# Antibody replacements against a LytR C-terminal domain-containing protein

The target is a LytR C-terminal domain-containing protein from Sphingomonas sp. HDW15A, possibly a single domain of it.

Target sequence: MTREADSTIHAPLRILNAARVQGIAARTRNLLAAKGIGQADIGNAPARREKSELHYSKLDAERARALARKLPFKVMLVERSGPLTLLVGRNAAP

Starting antibody Fv: VH: EVQLVQSGAEVKKPGDSLKISCKGSGYTFTNYAIGWVRQKPGKGLEWMGIIAPGNSKTRYSPSSLGQVSISVDKSISTAYLQWSSLKASDTAMYYCARDDDEVDEIYYDTSYAYWGQGTLVTVSS VL: QSVLTQPPSVSAAPGQKVTISCSGSNSNIGALVVSWYQQLPETAPKLLIYETNKRPSGIPDRFSGSKSGTSATLGITGLQTGDEADYYCGTADDSLEATVFGTGTKVTVL

The site is rich in arginine, comprising loop residues R20 and A45 through E50, including R48 and R49, and the helical R90. Antibody residues carry H: (heavy) or L: (light), target residues have no prefix, and numbering is sequential along each chain. All structures and binding outcomes are computed predictions, not laboratory measurements.

## H:D101Q and H:D109I

Both CDR-H3 aspartates start with salt bridges to R20 and R48. Their joint replacement is evaluated for its effect on binding, and the prediction is unfavorable. The variant has no reliable pose, plausibly because those arginines lose acidic partners.

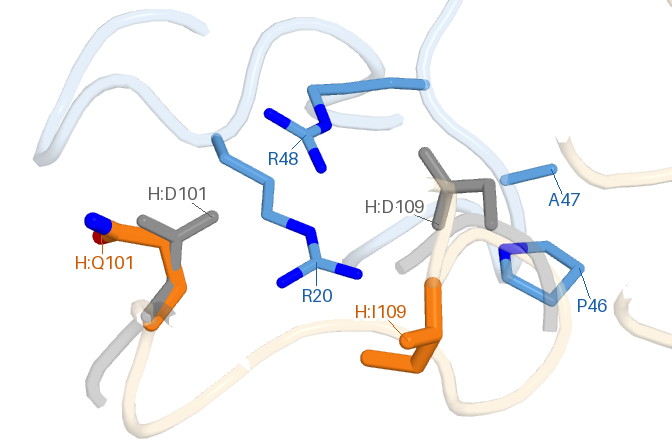
H:D101Q and H:D109I overlaid on the earlier pose near R20 and R48, with old side chains gray, new ones orange and target residues blue. Each close-up shows one of several predicted models, with close polar atoms joined by dashes; some don't hold up in repeat predictions, and the text doesn't count them.

## L:V33P

L:V33 in CDR-L1 rests against E50. The proline variant seems, in the model, to bind less strongly than the starting design. Its placement is uncertain; proline may distort the loop, and it removes a backbone hydrogen-bond donor.

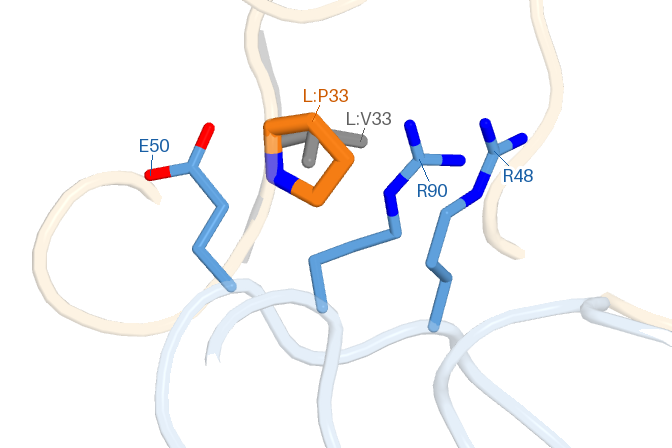
L:V33P with R48, E50 and R90.

## L:D94E

L:D94 in CDR-L3 forms a salt bridge with R49. With glutamate here, predicted affinity rises, and the variant becomes the best design so far. The bridge persists, while L:V33 gains contact with R49 and a backbone-to-backbone hydrogen bond with R48. The longer acid may reach R49 with better geometry.

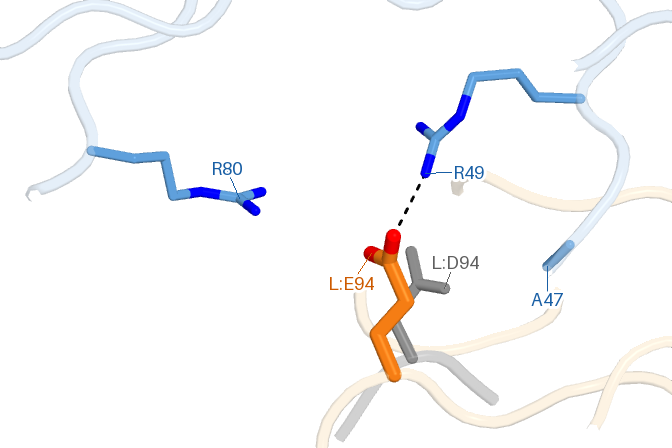
L:D94E with A47, R49 and R80.

## H:D104E and L:L32P

H:D104 in CDR-H3 grazes N44, and L:L32 in CDR-L1 lies against A47 and R49. The model suggests that these replacements leave affinity far lower than before, so both are dropped. No dependable pose emerges. Proline may disrupt CDR-L1 packing, although its effect is not isolated.

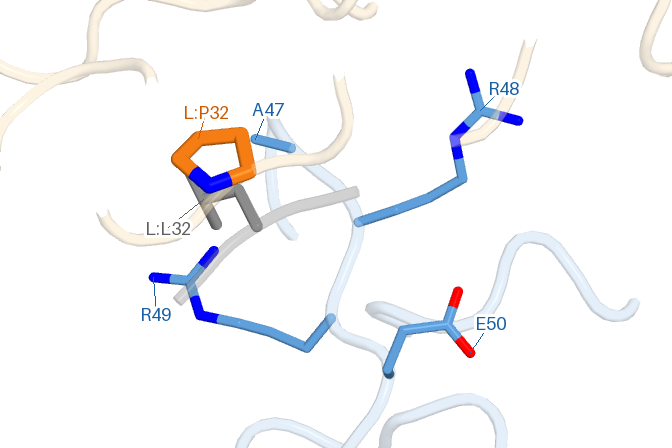
L:L32P beside the target loop from A47 to E50.

## H:T110D and H:S111N

Both original CDR-H3 residues only brush R48. The computed verdict on binding is favorable, and the pair is carried forward. The H:D110 backbone hydrogen-bonds to R48, and H:N111 settles against the same arginine. Closer contact and added negative charge probably suit this basic patch.

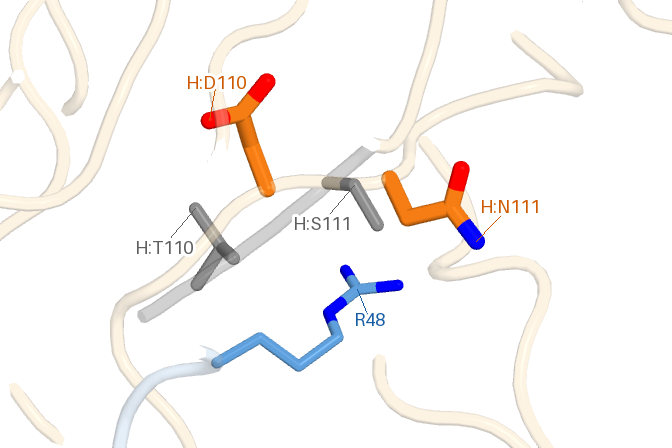
H:T110D and H:S111N with R48.

## H:D101Y and L:E94Q

H:D101 pairs with R20 and R48, and L:E94 with R49. This variant appears to have weaker predicted binding than the best design so far and is set aside. H:Y101 lies against R20 and R48 and hydrogen-bonds to the latter, while L:Q94 hydrogen-bonds to R49. Neutral contacts seem a poor substitute for salt bridges here.

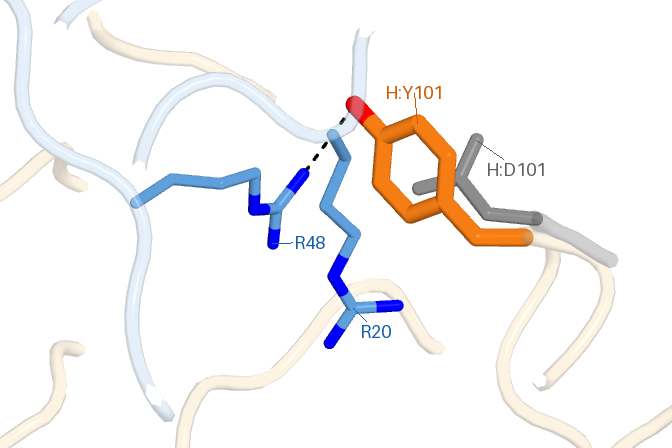
H:D101Y with R20 and R48.

## H:Y107S and H:A113F

In CDR-H3, H:Y107 covers R20, A45 and P46, whereas H:A113 makes no lasting target contact. Predicted affinity falls sharply for this variant, which is not kept. H:S107 hydrogen-bonds to R20 and touches P46, and H:F113 stays unengaged. H:D101 loses its R20 packing and R48 bridge, and H:D110 its R48 bond, suggesting that the ring of H:Y107 helps organize the loop.

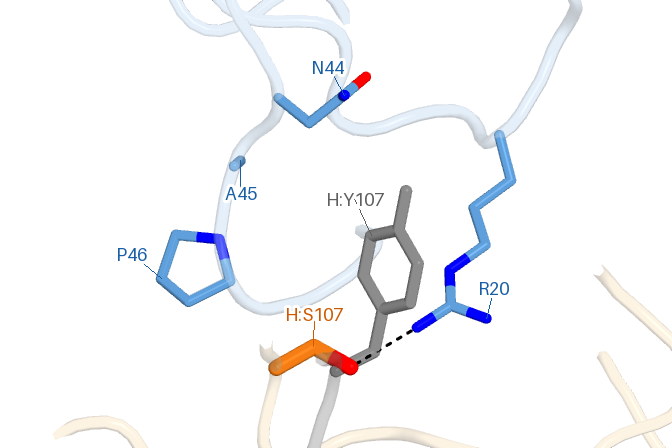
H:Y107S with R20, N44, A45 and P46.

## H:D101N and H:N111V

H:D101 bridges R20 and R48, and H:N111 leans on R48. The model puts affinity far lower than before, and neither replacement is retained. H:N101 touches R20 without a salt bridge, H:V111 disengages, and H:D110 loses its R48 bond. A looser hold on both arginines likely outweighs a new contact between H:Y107 and N44.

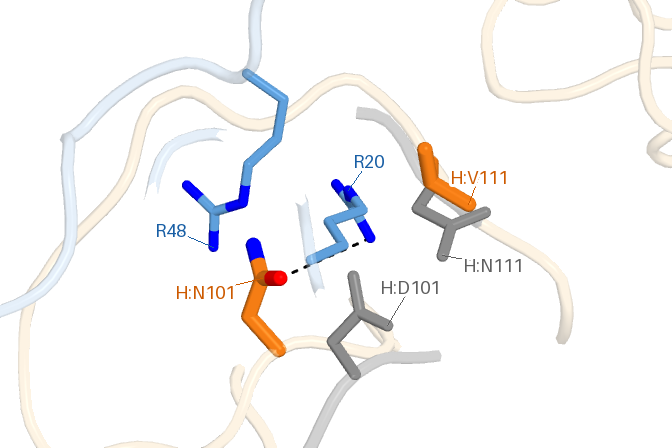
H:D101N and H:N111V near R20 and R48, with the earlier antibody overlaid on the new pose.

## H:D99Q and H:D110W

H:D99 in CDR-H3 forms a salt bridge with R20, and the H:D110 backbone bonds to R48. Assessed for binding, the replacements draw a strongly unfavorable prediction and are discarded. The antibody cannot be placed reliably. Lost negative charge, the bulk of tryptophan, or both may be responsible.

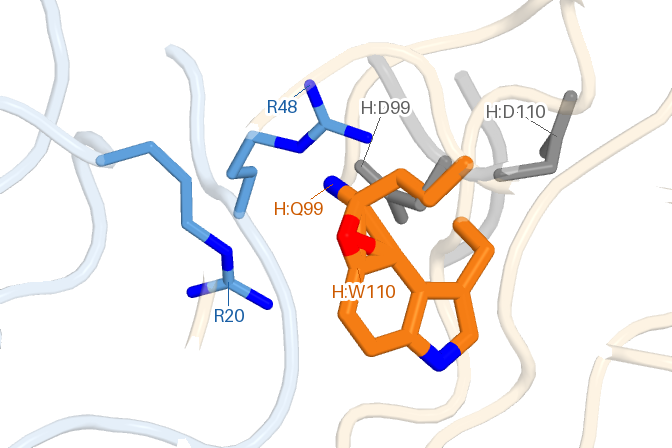
H:D99Q and H:D110W with R20 and R48.

## L:A31R and L:K54L

L:A31 in CDR-L1 skims R49, E50 and E53, while L:K54 in CDR-L2 holds a positive charge near R90. As modelled, the variant seems to bind more strongly, and it becomes the best design so far. L:R31 forms a salt bridge with E53, and L:L54 only grazes R90. The new bridge, relieved repulsion, or both apparently outweigh the closeness of L:R31 to R80 and the loss of the H:D110 bond to R48.

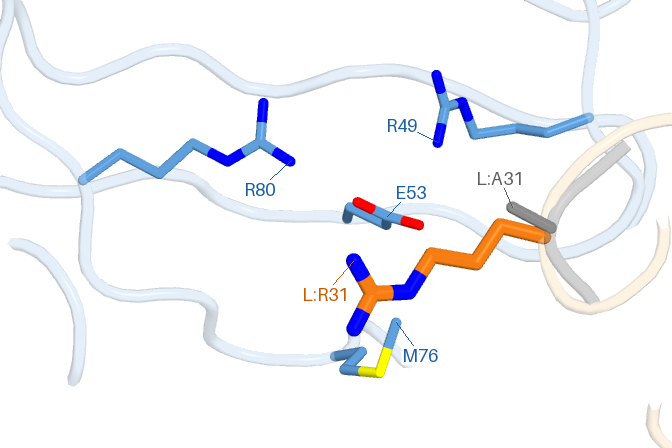
L:A31R with R49, E53, M76 and R80.

## H:A33L and H:A52L

These alanines, in CDR-H1 and CDR-H2 respectively, have no consistent target contact. Predicted affinity rises with the leucines, and both are kept. Neither engages the target, but H:E105 now touches and hydrogen-bonds to N44, and H:D110 regains its R48 bond. The effect is presumably indirect, perhaps through support of CDR-H3.

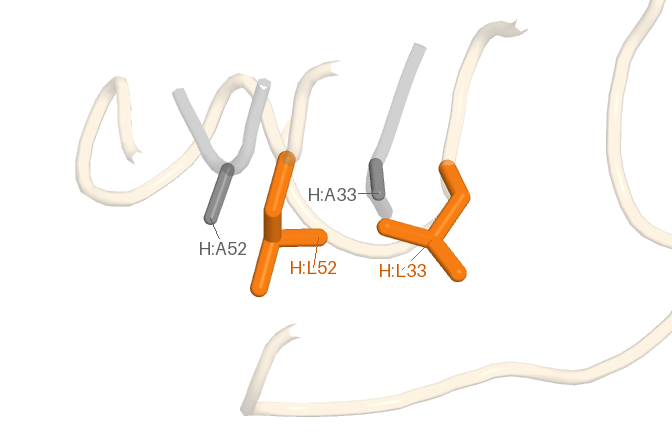
H:A33L and H:A52L, with no target residue near enough to draw.

## H:Y107F

H:Y107 now lies across R20, N44, A45 and P46. The model suggests that phenylalanine leaves affinity about where it was, so tyrosine stays. H:F107 touches the same residues, implying that the ring matters more than its hydroxyl.

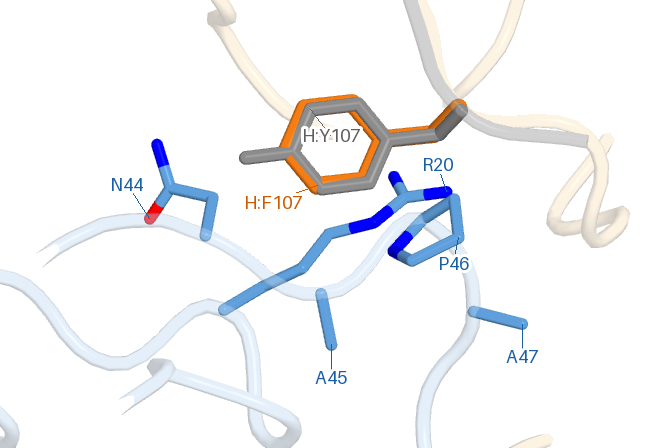
H:Y107F with R20 and N44 through A47.

## H:D101S and L:T52V

At this stage H:D101 forms its salt bridge with R20 alone, and L:T52 in CDR-L2 hydrogen-bonds to E50. The predicted effect on binding is unfavorable, and the pair is dropped. H:S101 still touches R20 but trades the bridge for a hydrogen bond. L:V52 scarcely reaches E50, and L:V33 loses contact with it. Weaker polar pairing at either position could explain the result.

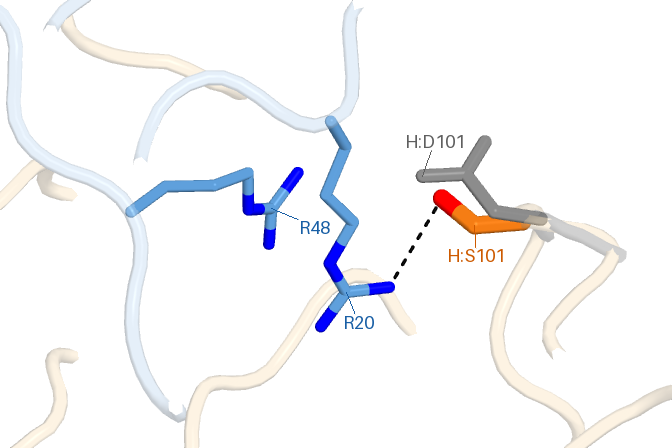
H:D101S with R20 and R48.

## H:Y108I and L:N53W

H:Y108 in CDR-H3 sits against P46 and A47 and shares a backbone hydrogen bond with P46; L:N53 in CDR-L2 hydrogen-bonds to R90. The variant is expected to bind far less strongly than the best design so far and is rejected. No trustworthy pose results. Isoleucine may fit the target loop poorly, or tryptophan may crowd R90.

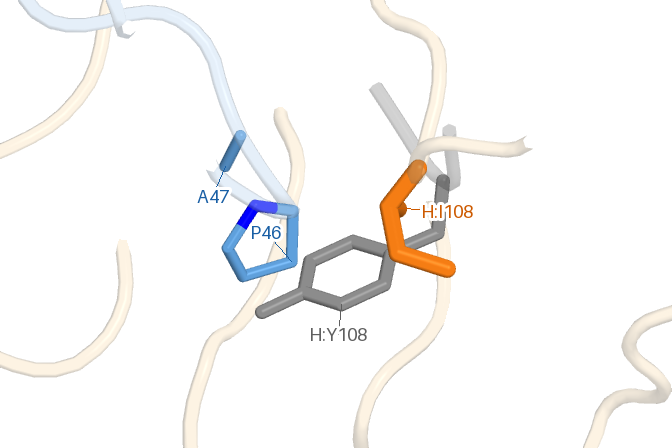
H:Y108I with P46 and A47.

## L:E94D

L:E94 pairs with R49, and this replacement restores the starting aspartate. Predicted affinity falls steeply, so glutamate remains. L:D94 still bridges to R49, and L:K67 gains packing against E50, so the contacts do not explain the drop. The direction agrees with L:D94E, again suggesting that reach matters.

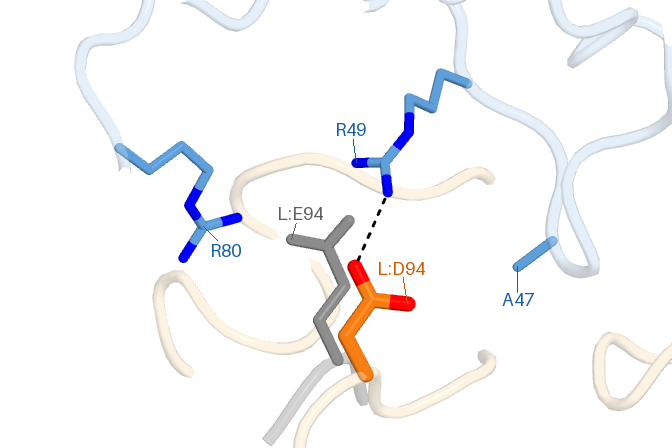
L:E94D with A47, R49 and R80.

## H:D109L and L:L32D

H:D109 bridges R20 and R48, touches A47 and hydrogen-bonds to the R48 backbone; L:L32 rests on A47 and R49. The model indicates far lower affinity than before, and neither replacement is adopted. The pose is unresolved. Leucine cannot reproduce the polar bonds of H:D109, and L:D32 probably sacrifices nonpolar packing.

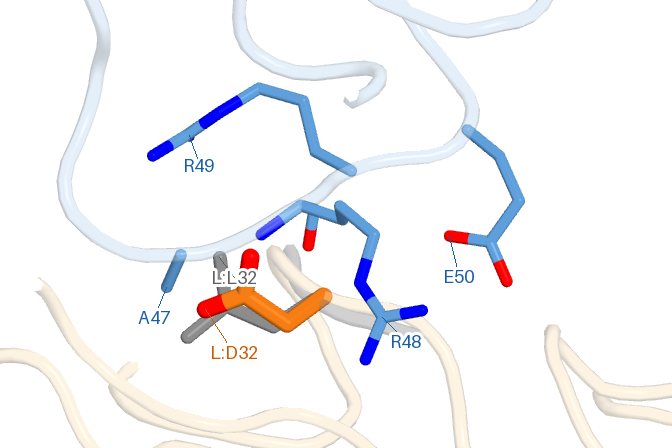
L:L32D overlaid on the earlier pose beside A47 through E50.

## H:D109L and H:N111K

H:D109 links R20 and R48, while H:N111 lies against R48. The computed call on binding is unfavorable, leaving the best design so far unchanged. H:L109 disengages, and H:K111 brings its positive charge against R20. H:D110 gains a bridge to R20 but loses its R48 bond, while H:Y107 parts from R20 and H:Y108 from A47. A less acidic loop likely matches these arginines poorly.

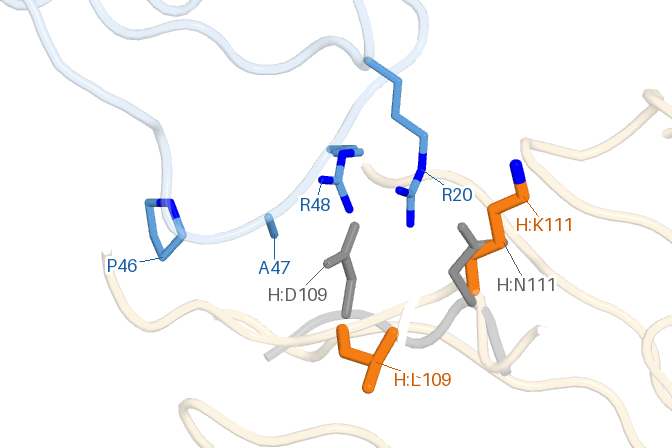
H:D109L and H:N111K with R20, P46, A47 and R48.

## The resulting design and what the target favors

The overall best design carries H:A33L, H:A52L, H:T110D, H:S111N, L:A31R, L:K54L and L:D94E. It is predicted to bind far better than the start, with a confidently modelled interface.

Final sequences: VH: EVQLVQSGAEVKKPGDSLKISCKGSGYTFTNYLIGWVRQKPGKGLEWMGIILPGNSKTRYSPSSLGQVSISVDKSISTAYLQWSSLKASDTAMYYCARDDDEVDEIYYDDNYAYWGQGTLVTVSS VL: QSVLTQPPSVSAAPGQKVTISCSGSNSNIGRLVVSWYQQLPETAPKLLIYETNLRPSGIPDRFSGSKSGTSATLGITGLQTGDEADYYCGTADESLEATVFGTGTKVTVL

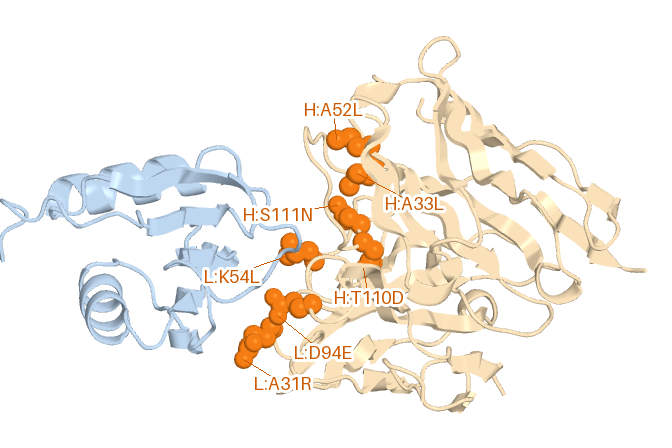
The whole final complex, with the target pale blue, the antibody pale orange and side chains that differ from the start as orange spheres.

The predictions favor acids facing the target's arginines: H:D99, H:D101 and H:D109 around R20 and R48, and L:E94 at R49, where glutamate outperforms aspartate on its own. The unvaried L:E51 also pairs with R48 and R90. The target's acids meet basic or polar partners, with L:R31 at E53, and L:K67 and L:T52 at E50.

Along N44 to R49, the favored design supplies packing from tyrosine or phenylalanine at H:107, from H:Y108, and from the nonpolar L:L32 and L:V33, with H:D110 and H:N111 beside R48. It also has a neutral L:L54 near R90, and leucines at H:33 and H:52 outside the direct interface.

The predictions argue against neutralizing the interface acids, adding positive charge near R20, removing the rings at H:107 or H:108, and placing proline at L:32 or L:33. Most of these preferences come from paired replacements, so the share of each position remains uncertain.